Mutating a minibinder against a peptidase C39 domain-containing protein

The target is a peptidase C39 domain-containing protein, possibly a single domain of it.

Target sequence: MWIKYNANPVANRVEDCAIRAVAVALDISWEYAFDLIAKNAKEMGNVMHSNAVFGSVLRQHGFKRFIVPNSCPDCYSLIDFCMDNPEGVYVVGLDSHVVAVIDGNYIDTWDSGNEIPIYYWKEIENGI

Starting binder: QTFRSEDRDGRFERFSRRLREIFRRNAPRLRRAVEAGDLPSLSADERRRALAILAAAEGGASAFREPFNGNDEINSALLFLLRAARRA

Predicted structure:
Amino acid sequence: MWIKYNANPVANRVEDCAIRAVAVALDISWEYAFDLIAKNAKEMGNVMHSNAVFGSVLRQHGFKRFIVPNSCPDCYSLIDFCMDNPEGVYVVGLDSHVVAVIDGNYIDTWDSGNEIPIYYWKEIENGI
Amino acid sequence: QTFRSEDRDGRFERFSRRLREIFRRNAPRLRRAVEAGDLPSLSADERRRALAILAAAEGGASAFREPFNGNDEINSALLFLLRAARRA
């Protein structure tokens, strides 16, 4: 289900989807998520929105990355992903976008439900 | 072909029922969390709406029909309750 939410305290419309997704998934402030990603960006010599950079923050916080094979033309949507994953915390990669998912809810500033996942990060719970 | 919206309607109903049951089962603990202000991000309006969501969940399926894409206070309250329910 879509929960419309913007973690950015300025509430502007900017290209901060990785920061918003990390903030929501880790249950931290947007500012602290910015700081974590910026630190790793500098250490890696890369930009903050790079999959490698924000992904390294998620990996440091107990997430693992999985590839979603191309599902089109039958197109496996973000809504389908949420229905199949009714429990857990995820950060889902879409075409040029990233969104946090909590217990089958995608938390985003617009309805990204028809977008197509290409990878996801899953929070690994004890023993899983 | 893409997955169709009519299946989403059935999925939405099942999802809404599941979410209501989670909130109903945990309502005493969740109410304490809202009232204690354990998370500093909730305004007075968000707290009021969180308590209303919990009351609606306890009142049954027909009472738990909040529009999930409502105003920011309802969505923030819903996200807070979702996170708080996970911490049990």
């Amino acid at each position: 289900m879509w929960i419309k939410y913007n973690a950015n305290p300025v509430a502007n419309r900017v290209e901060d989807c990785a920061i918003r997704a990390v903030a929501v998934a880790l249950d931290i402030s947007w500012e602290y998520a910015f700081d974590l990603i910026a630190k790793n960006a500098k250490e890696m010599g890369n930009v903050m929105h790079s999959n490698a950079v924000f992904g390294s923050v998620l990996r440091q916080h107990g997430f693992k990355r999985f590839i979603v094979p191309n599902s089109c033309p039958d197109c496996y949507s973000l809504i389908d992903f949420c229905m199949d994953n009714p429990e857990g915390v995820y950060v889902v990669g879409l075409d040029s976008h990233v969104v946090a998912v909590i217990d089958g809810n995608y938390i985003d500033t617009w309805d990204s439900g028809n977008e197509i996942p290409i990878y996801y990060w899953k929070e690994i719970e004890n023993g899983i | 072909q893409t997955f169709r919206s009519e299946d989403r309607d059935g999925r939405f109903e099942r999802f809404s029922r599941r979410l209501r049951e989670i909130f109903r089962r945990n309502a005493p603990r969740l109410r304490r969390a809202v009232e204690a202000g354990d998370l500093p991000s909730l305004s007075a309006d968000e707290r009021r709406r969180a308590l209303a969501i919990l009351a609606a969940a306890e009142g049954g399926a027909s009472a738990f029909r909040e529009p999930f894409n409502g105003n920011d206070e309802i969505n923030s309250a819903l996200l807070f309750l979702l996170r708080a329910a996970r911490r049990a």

All structures and changes in binding described here come from computation, not from experiment.

The first mutant of the binder is Gly10Pro/Ser76Thr. Gly10, in helix 1, has no stable contact with the target, while Ser76, in helix 3, grazes target Tyr5. The mutant ranks lower than the starting design, which remains the template, the design on which new mutations are made. No reliable binding pose emerges, and the effects of the two mutations cannot be separated here.

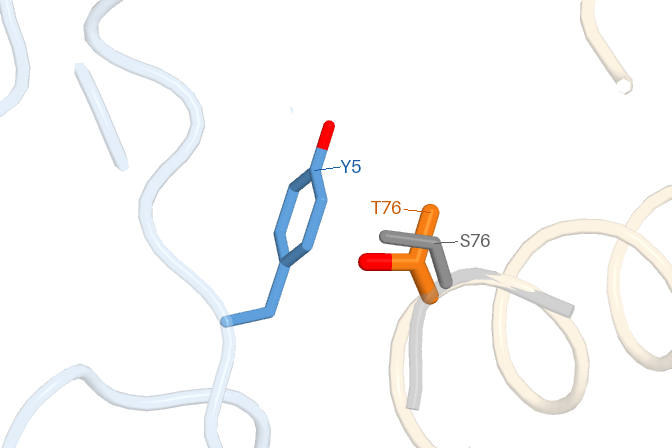
Ser76Thr beside target Tyr5, with the old side chain in gray, the new one in orange and the target in blue. Throughout, dashed lines are the polar contacts of just the one model drawn; the description keeps to bonds found in a majority of the models.

Glu46Ser/Arg83Leu changes a noncontacting residue in helix 2 and a helix 3 arginine that hydrogen-bonds to the backbone of target Val24 and forms a salt bridge with target Asp27. It ranks higher and becomes the template. Ser46 stays out of contact, while Leu83 rests against target Asp27 and Ile102. Nonpolar contact with Ile102 may repay the lost polar bonds, although Ser46 could also contribute.

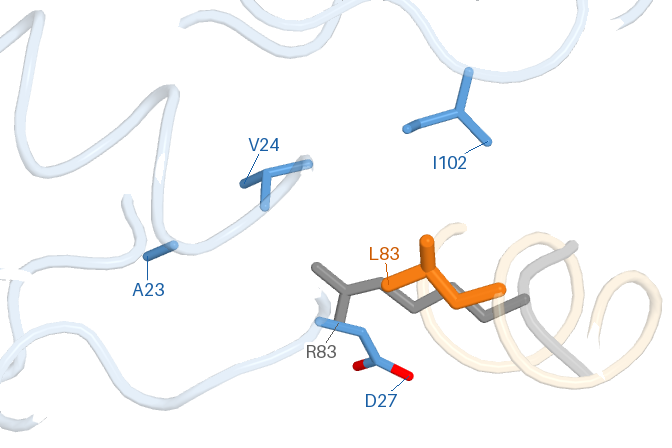
Arg83Leu among target Ala23, Val24, Asp27 and Ile102.

In Leu19Gln/Phe68Ile, the original helix 1 leucine brushes target Met1 and Asn105, and the loop phenylalanine lies against that same methionine. This mutant ranks far lower and cannot be placed reliably on the target. Losing either the leucine's nonpolar character or the broad aromatic ring could loosen the packing around target Met1.

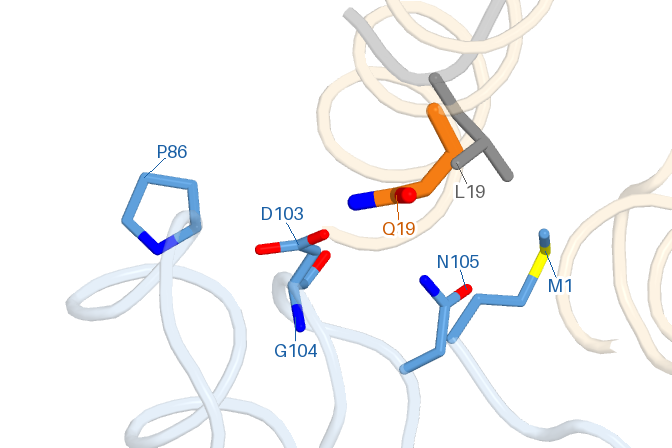
Leu19Gln near target Met1, Asp103 and Asn105.

Phe3Tyr/Leu78Val/Arg86Glu alters a loop contact with target Met1 and two helix 3 residues. Leu78 meets target Ile3, while Arg86 lies against target Gly88 and Val89 and forms salt bridges with target Asp103, Glu123 and Glu125. The result ranks far lower, with no dependable pose. A glutamate facing this acidic cluster would probably be repelled, though the other mutations may share the blame.

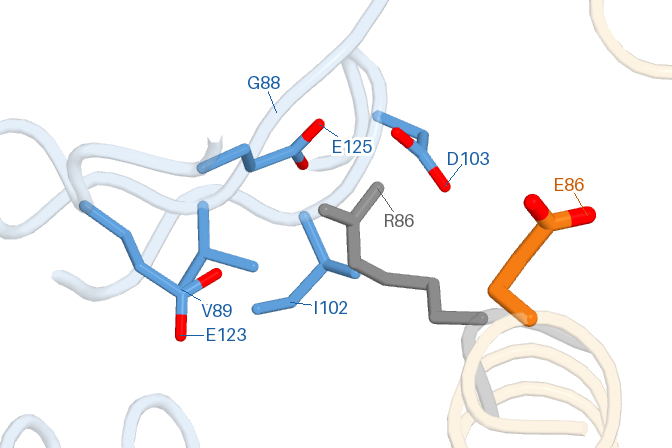
Arg86Glu with target Val89, Asp103, Glu123 and Glu125.

Next comes Arg18Lys/Arg87Glu. In helix 1, Arg18 hydrogen-bonds to the backbone of target Pro86 and pairs with target Glu87. The binder's Arg87, in helix 3, pairs with target Asp27. The mutant ranks far lower, and its placement is uncertain. Lysine keeps the charge but lacks arginine's hydrogen-bonding geometry, and glutamate may repel target Asp27, so either could matter.

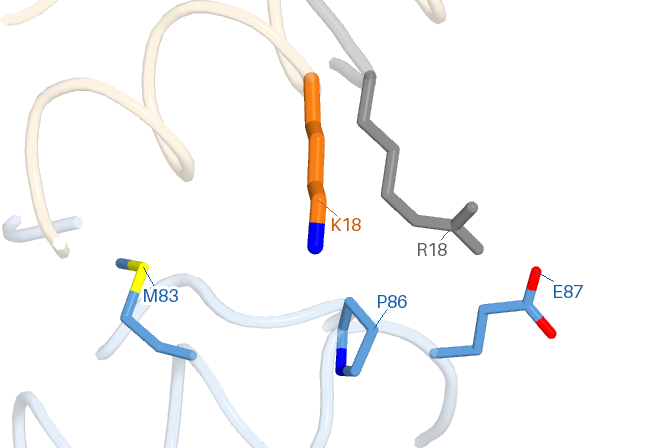
Arg18Lys beside target Met83, Pro86 and Glu87.

Glu13Leu replaces a helix 1 residue that makes no lasting target contact. It ranks lower. The leucine makes none either, but the binder shifts, separating its Arg11 from target Met83 and its Phe12 from target Met1. The effect appears indirect, and the contacts do not explain the shift.

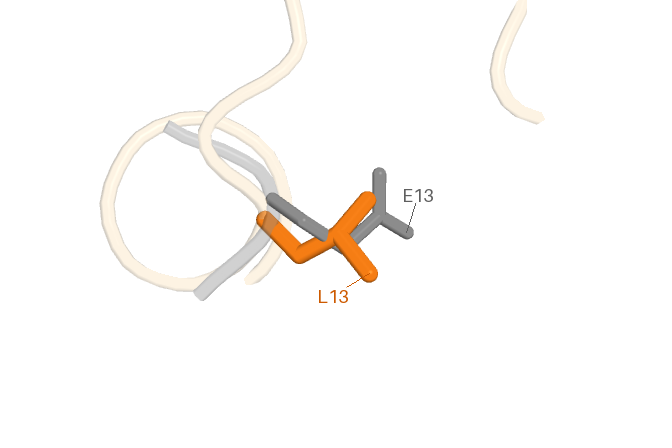
Glu13Leu, with no target residue close enough to draw.

Phe3Ser/Arg11Ile/Leu83Tyr involves three contacting residues. Phe3 touches target Met1, Arg11 in helix 1 pairs with target Asp80 and leans on target Met83, and Leu83 meets target Asp27 and Ile102. Together the mutations rank far lower, leaving no trustworthy pose. A lost ring, a lost charge and crowding by tyrosine are all plausible causes.

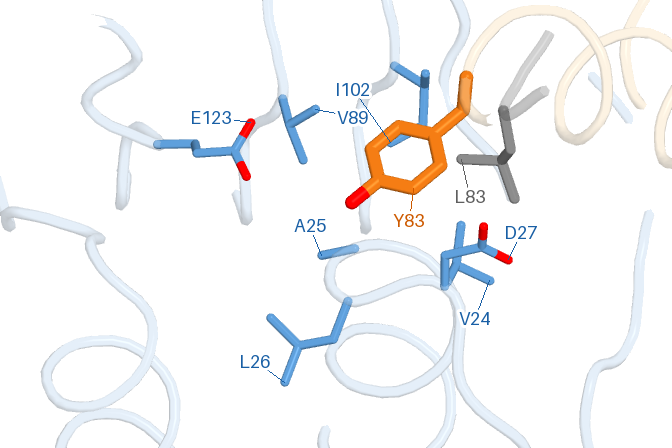
Leu83Tyr among target Val24, Asp27, Val89 and Ile102.

Leu19His changes only the leucine that lightly touches target Met1 and Asn105. It ranks far lower, and no clear pose is found. Such light contact hardly explains so large a drop. Perhaps leucine supports the binder's own packing in a way that a polar ring cannot.

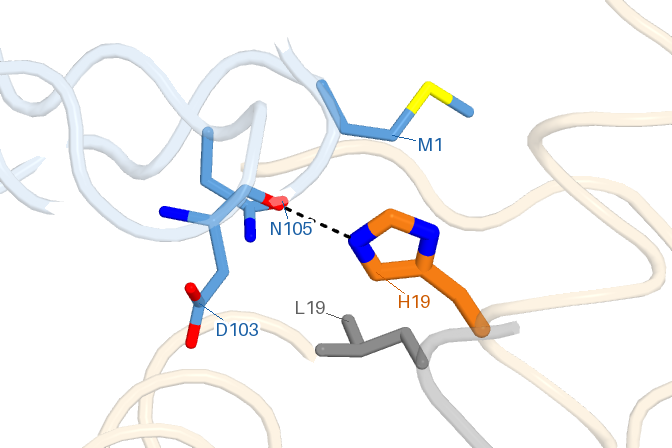
Leu19His near target Met1, Asp103 and Asn105.

Arg18Met/Asn75Asp replaces the arginine beside target Pro86 and Glu87, along with a helix 3 asparagine that hydrogen-bonds to the backbone of target Lys4. The pair ranks far lower and has no reliable placement. Methionine cannot form a salt bridge, and aspartate lacks asparagine's hydrogen-bond donor, so either site may suffer.

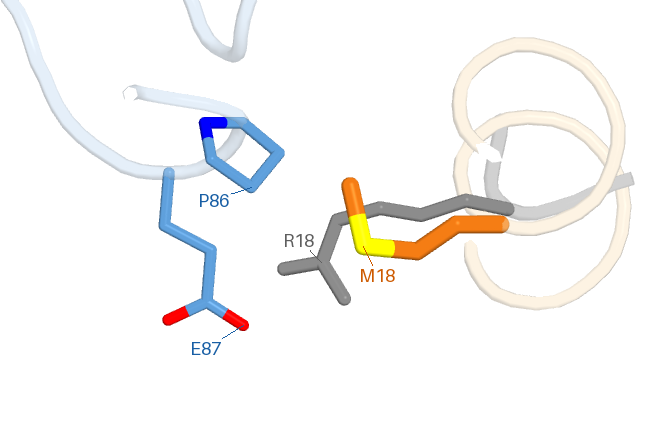
Arg18Met beside target Pro86 and Glu87.

Arg11Phe/Pro40Ala exchanges the partner of target Asp80 and Met83, plus a loop proline without target contacts. It ranks far lower. Phe11 still reaches target Met83, but the salt bridge is gone and the pose moves. This suggests that the charge matters, although removing proline may also loosen the loop.

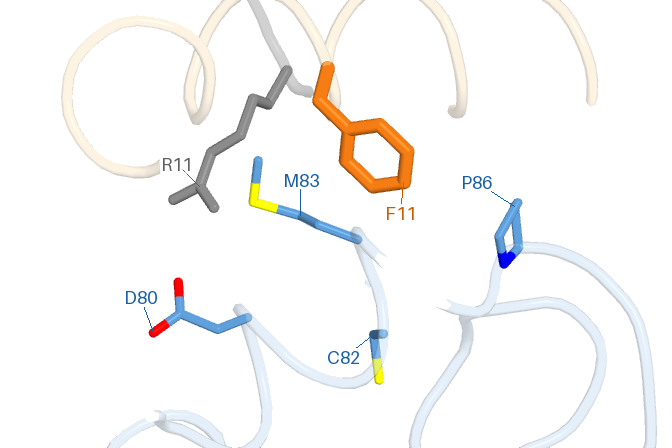
Arg11Phe with target Asp80, Cys82, Met83 and Pro86.

Leu79Met alters a helix 3 residue seated against target Tyr5 and Ile107. This mutant ranks lower. Met79 keeps those neighbors and adds target Ile3, but binder Leu78 loses Ile3 and binder Leu83 loses target Ile102. The longer side chain seems to gain its contact at the expense of the rest of the helix.

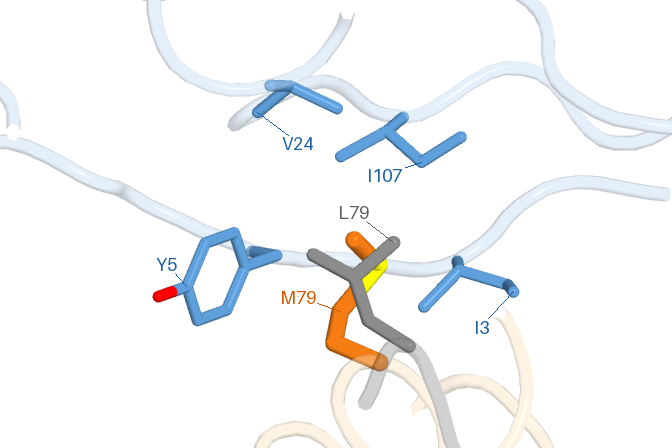
Leu79Met among target Ile3, Tyr5, Val24 and Ile107.

Phe12Asp/Leu19Gln/Arg86Leu replaces a helix 1 ring on target Met1, the leucine grazing Met1 and Asn105, and the arginine in the target's acidic cluster. It ranks far lower. The binder adopts a different pose: Asp12 has no stable contact, Gln19 meets target Ile3 and hydrogen-bonds to the backbone of target Lys4, and Leu86 touches Ile3 too. These new contacts apparently do not make up for the old ones.

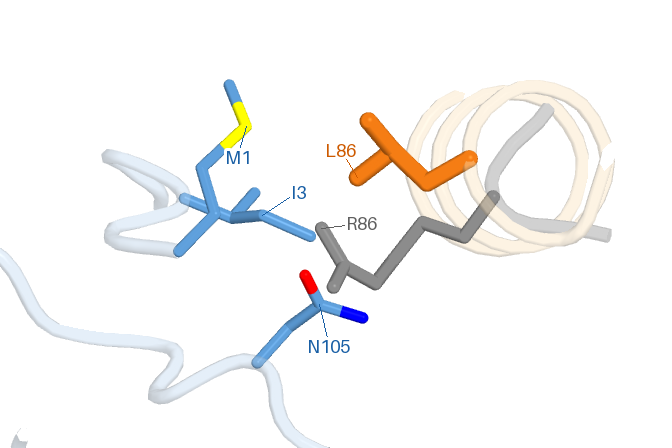
Arg86Leu with target Met1, Ile3 and Asn105.

Leu79Tyr puts an aromatic residue at the position facing target Tyr5 and Ile107. It ranks far lower, without a credible pose. Taken with Leu79Met, this suggests a snug site that suits leucine's shape better than a longer or bulkier side chain.

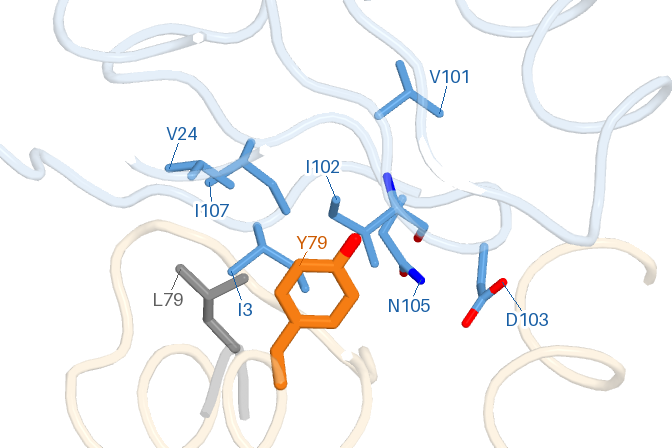
Leu79Tyr among target Ile3, Val24, Ile102 and Ile107.

Gly10Pro now appears alone, at a helix 1 position with no regular target contact. It ranks higher and joins Glu46Ser/Arg83Leu in the template. Pro10 stays clear of the target, but binder Arg11 gains a salt bridge with target Asp84, while binder Asp9 comes close to the like-charged target Asp80. Proline may stiffen the early part of the helix and so position Arg11. Suspicion for the first mutant now falls on Ser76Thr, though that template was different.

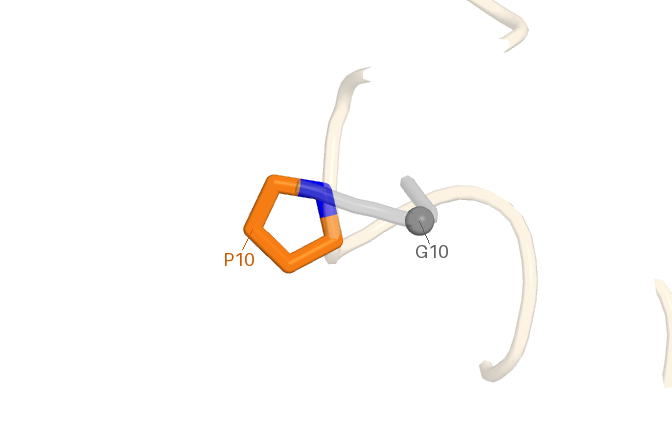
Gly10Pro, with no target residue near enough to show.

Arg14Tyr changes another helix 1 residue without a steady partner on the target. The mutant ranks lower. Tyr14 only skims target Met83. Binder Arg11, Phe15 and Leu19 gain contacts with target Ile79, Cys82 and Met1, respectively, and binder Asp9 parts from target Asp80. However, Arg11 loses its bridge to target Asp84 and Phe15 loses target Asn105, which may outweigh the gains.

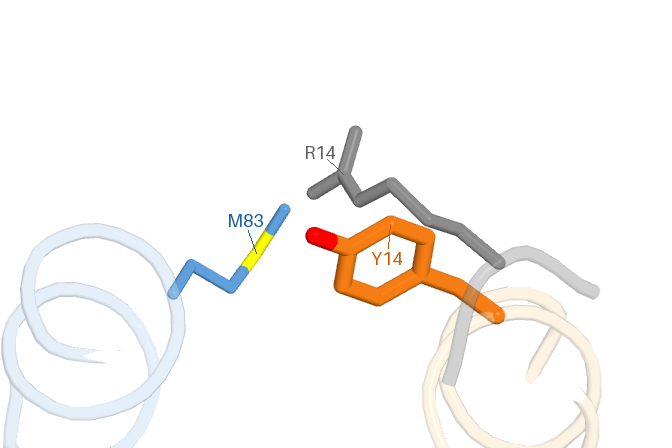
Arg14Tyr beside target Met83.

Arg18Leu/Leu79Met/Arg87His replaces the arginines paired with target Glu87 and Asp27, and the leucine against target Tyr5 and Ile107. The combination ranks far lower, with its pose unresolved. Leu79Met was already unfavorable alone, and giving up salt bridges probably adds to the cost.

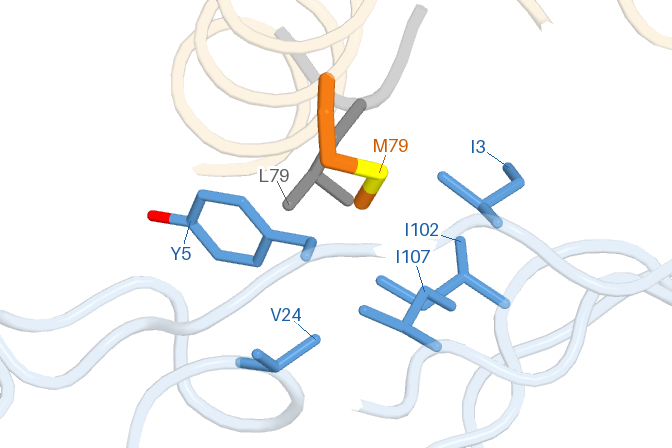
Leu79Met with target Ile3, Tyr5, Ile102 and Ile107.

Ile53Leu/Ser62Ala makes conservative changes in helix 2 and a loop, where neither residue holds a target contact. It ranks far lower and yields no dependable pose. The interface contacts offer no explanation, though an effect on the binder's fold is possible.

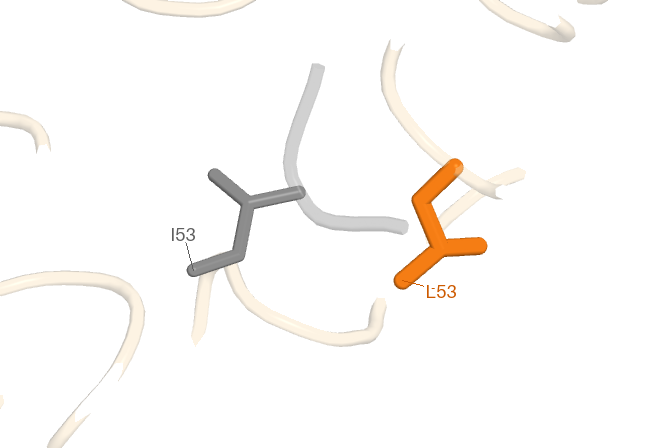
Ile53Leu, with no target residue within drawing range.

In Arg18Met/Leu19Tyr/Asn75Phe, the arginine contacts target Pro86 and Glu87, the leucine grazes target Asn105, and the asparagine meets target Ile3 and bonds to the backbone of target Lys4. This mutant ranks far lower and cannot be positioned with confidence. Lost polar bonds or the bulk of the new rings could be responsible.

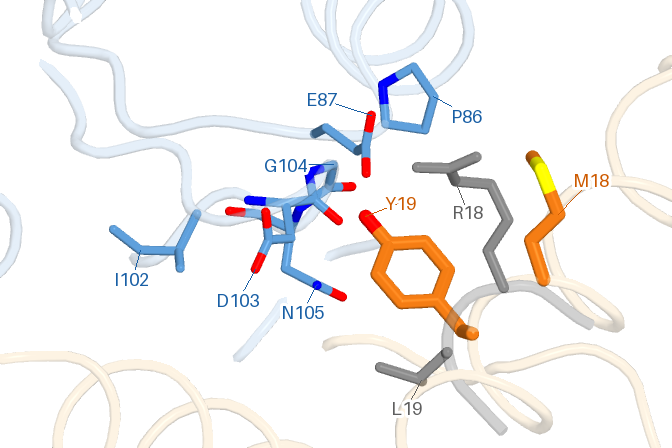
Arg18Met/Leu19Tyr near target Pro86, Glu87, Asp103 and Asn105.

Ile22Arg/Ser41Arg/Gly60Ser changes a helix 1 isoleucine that just reaches target Asp103, plus two loop residues with no stable target contact. It ranks higher, and all three mutations are kept. Arg22 forms salt bridges with target Glu87 and Asp103, while binder Arg18 gives up Glu87. Arg41 brushes target Ser29, and Ser60 remains out of contact. Positive charge between the target's acids is the likeliest benefit, although no mutant tests Arg22 alone.

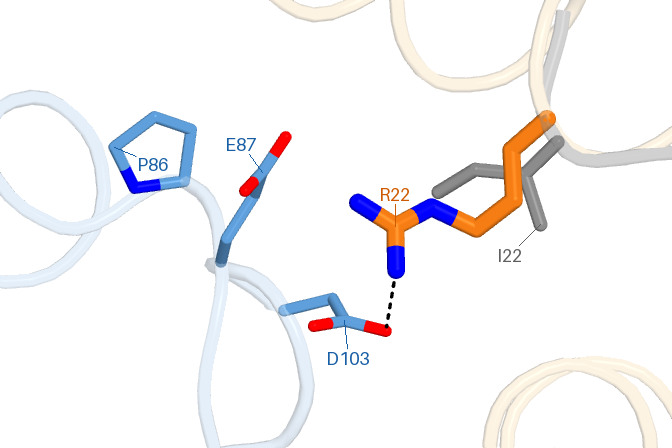
Ile22Arg with target Pro86, Glu87 and Asp103.

The best design is therefore Gly10Pro/Ile22Arg/Ser41Arg/Glu46Ser/Gly60Ser/Arg83Leu. It ranks far higher than the start, and its interface is predicted with confidence.

Final binder: QTFRSEDRDPRFERFSRRLRERFRRNAPRLRRAVEAGDLPRLSADSRRRALAILAAAEGSASAFREPFNGNDEINSALLFLLLAARRA

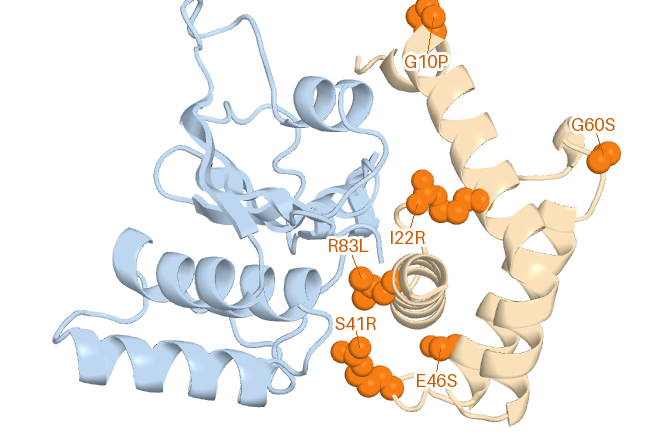
The whole final complex, with the target in pale blue, the binder in pale orange and side chains that differ from the start as orange spheres.

The predictions favor a binder that combines fitted nonpolar packing with well-placed positive charge. Binder Phe12, Phe15 and Phe68 gather around target Met1. Along helix 3, Leu78 meets target Ile3, Leu79 meets target Tyr5 and Ile107, and Leu83 meets target Ile102. The case for leucine is clearest at position 79. Binder Asn75 adds a neutral amide that hydrogen-bonds to the backbone of target Lys4.

The target's acids appear best matched by binder arginines: Arg11 for Asp80, Arg22 for Glu87 and Asp103, Arg86 for Asp103, Glu123 and Glu125, and Arg87 for Asp27. Binder Arg18 stays against target Pro86. These positions were only changed alongside others, so their individual importance is inferred. Nor is every salt bridge needed, since the favored design has leucine at position 83.

The predictions also favor proline at binder position 10 and keeping Glu13, Arg14 and Leu19, despite little or no target contact. They disfavor longer or bulkier residues at position 79, and combinations that strip the rings from target Met1, replace binder Asn75, or remove or reverse the charges of the retained interface arginines.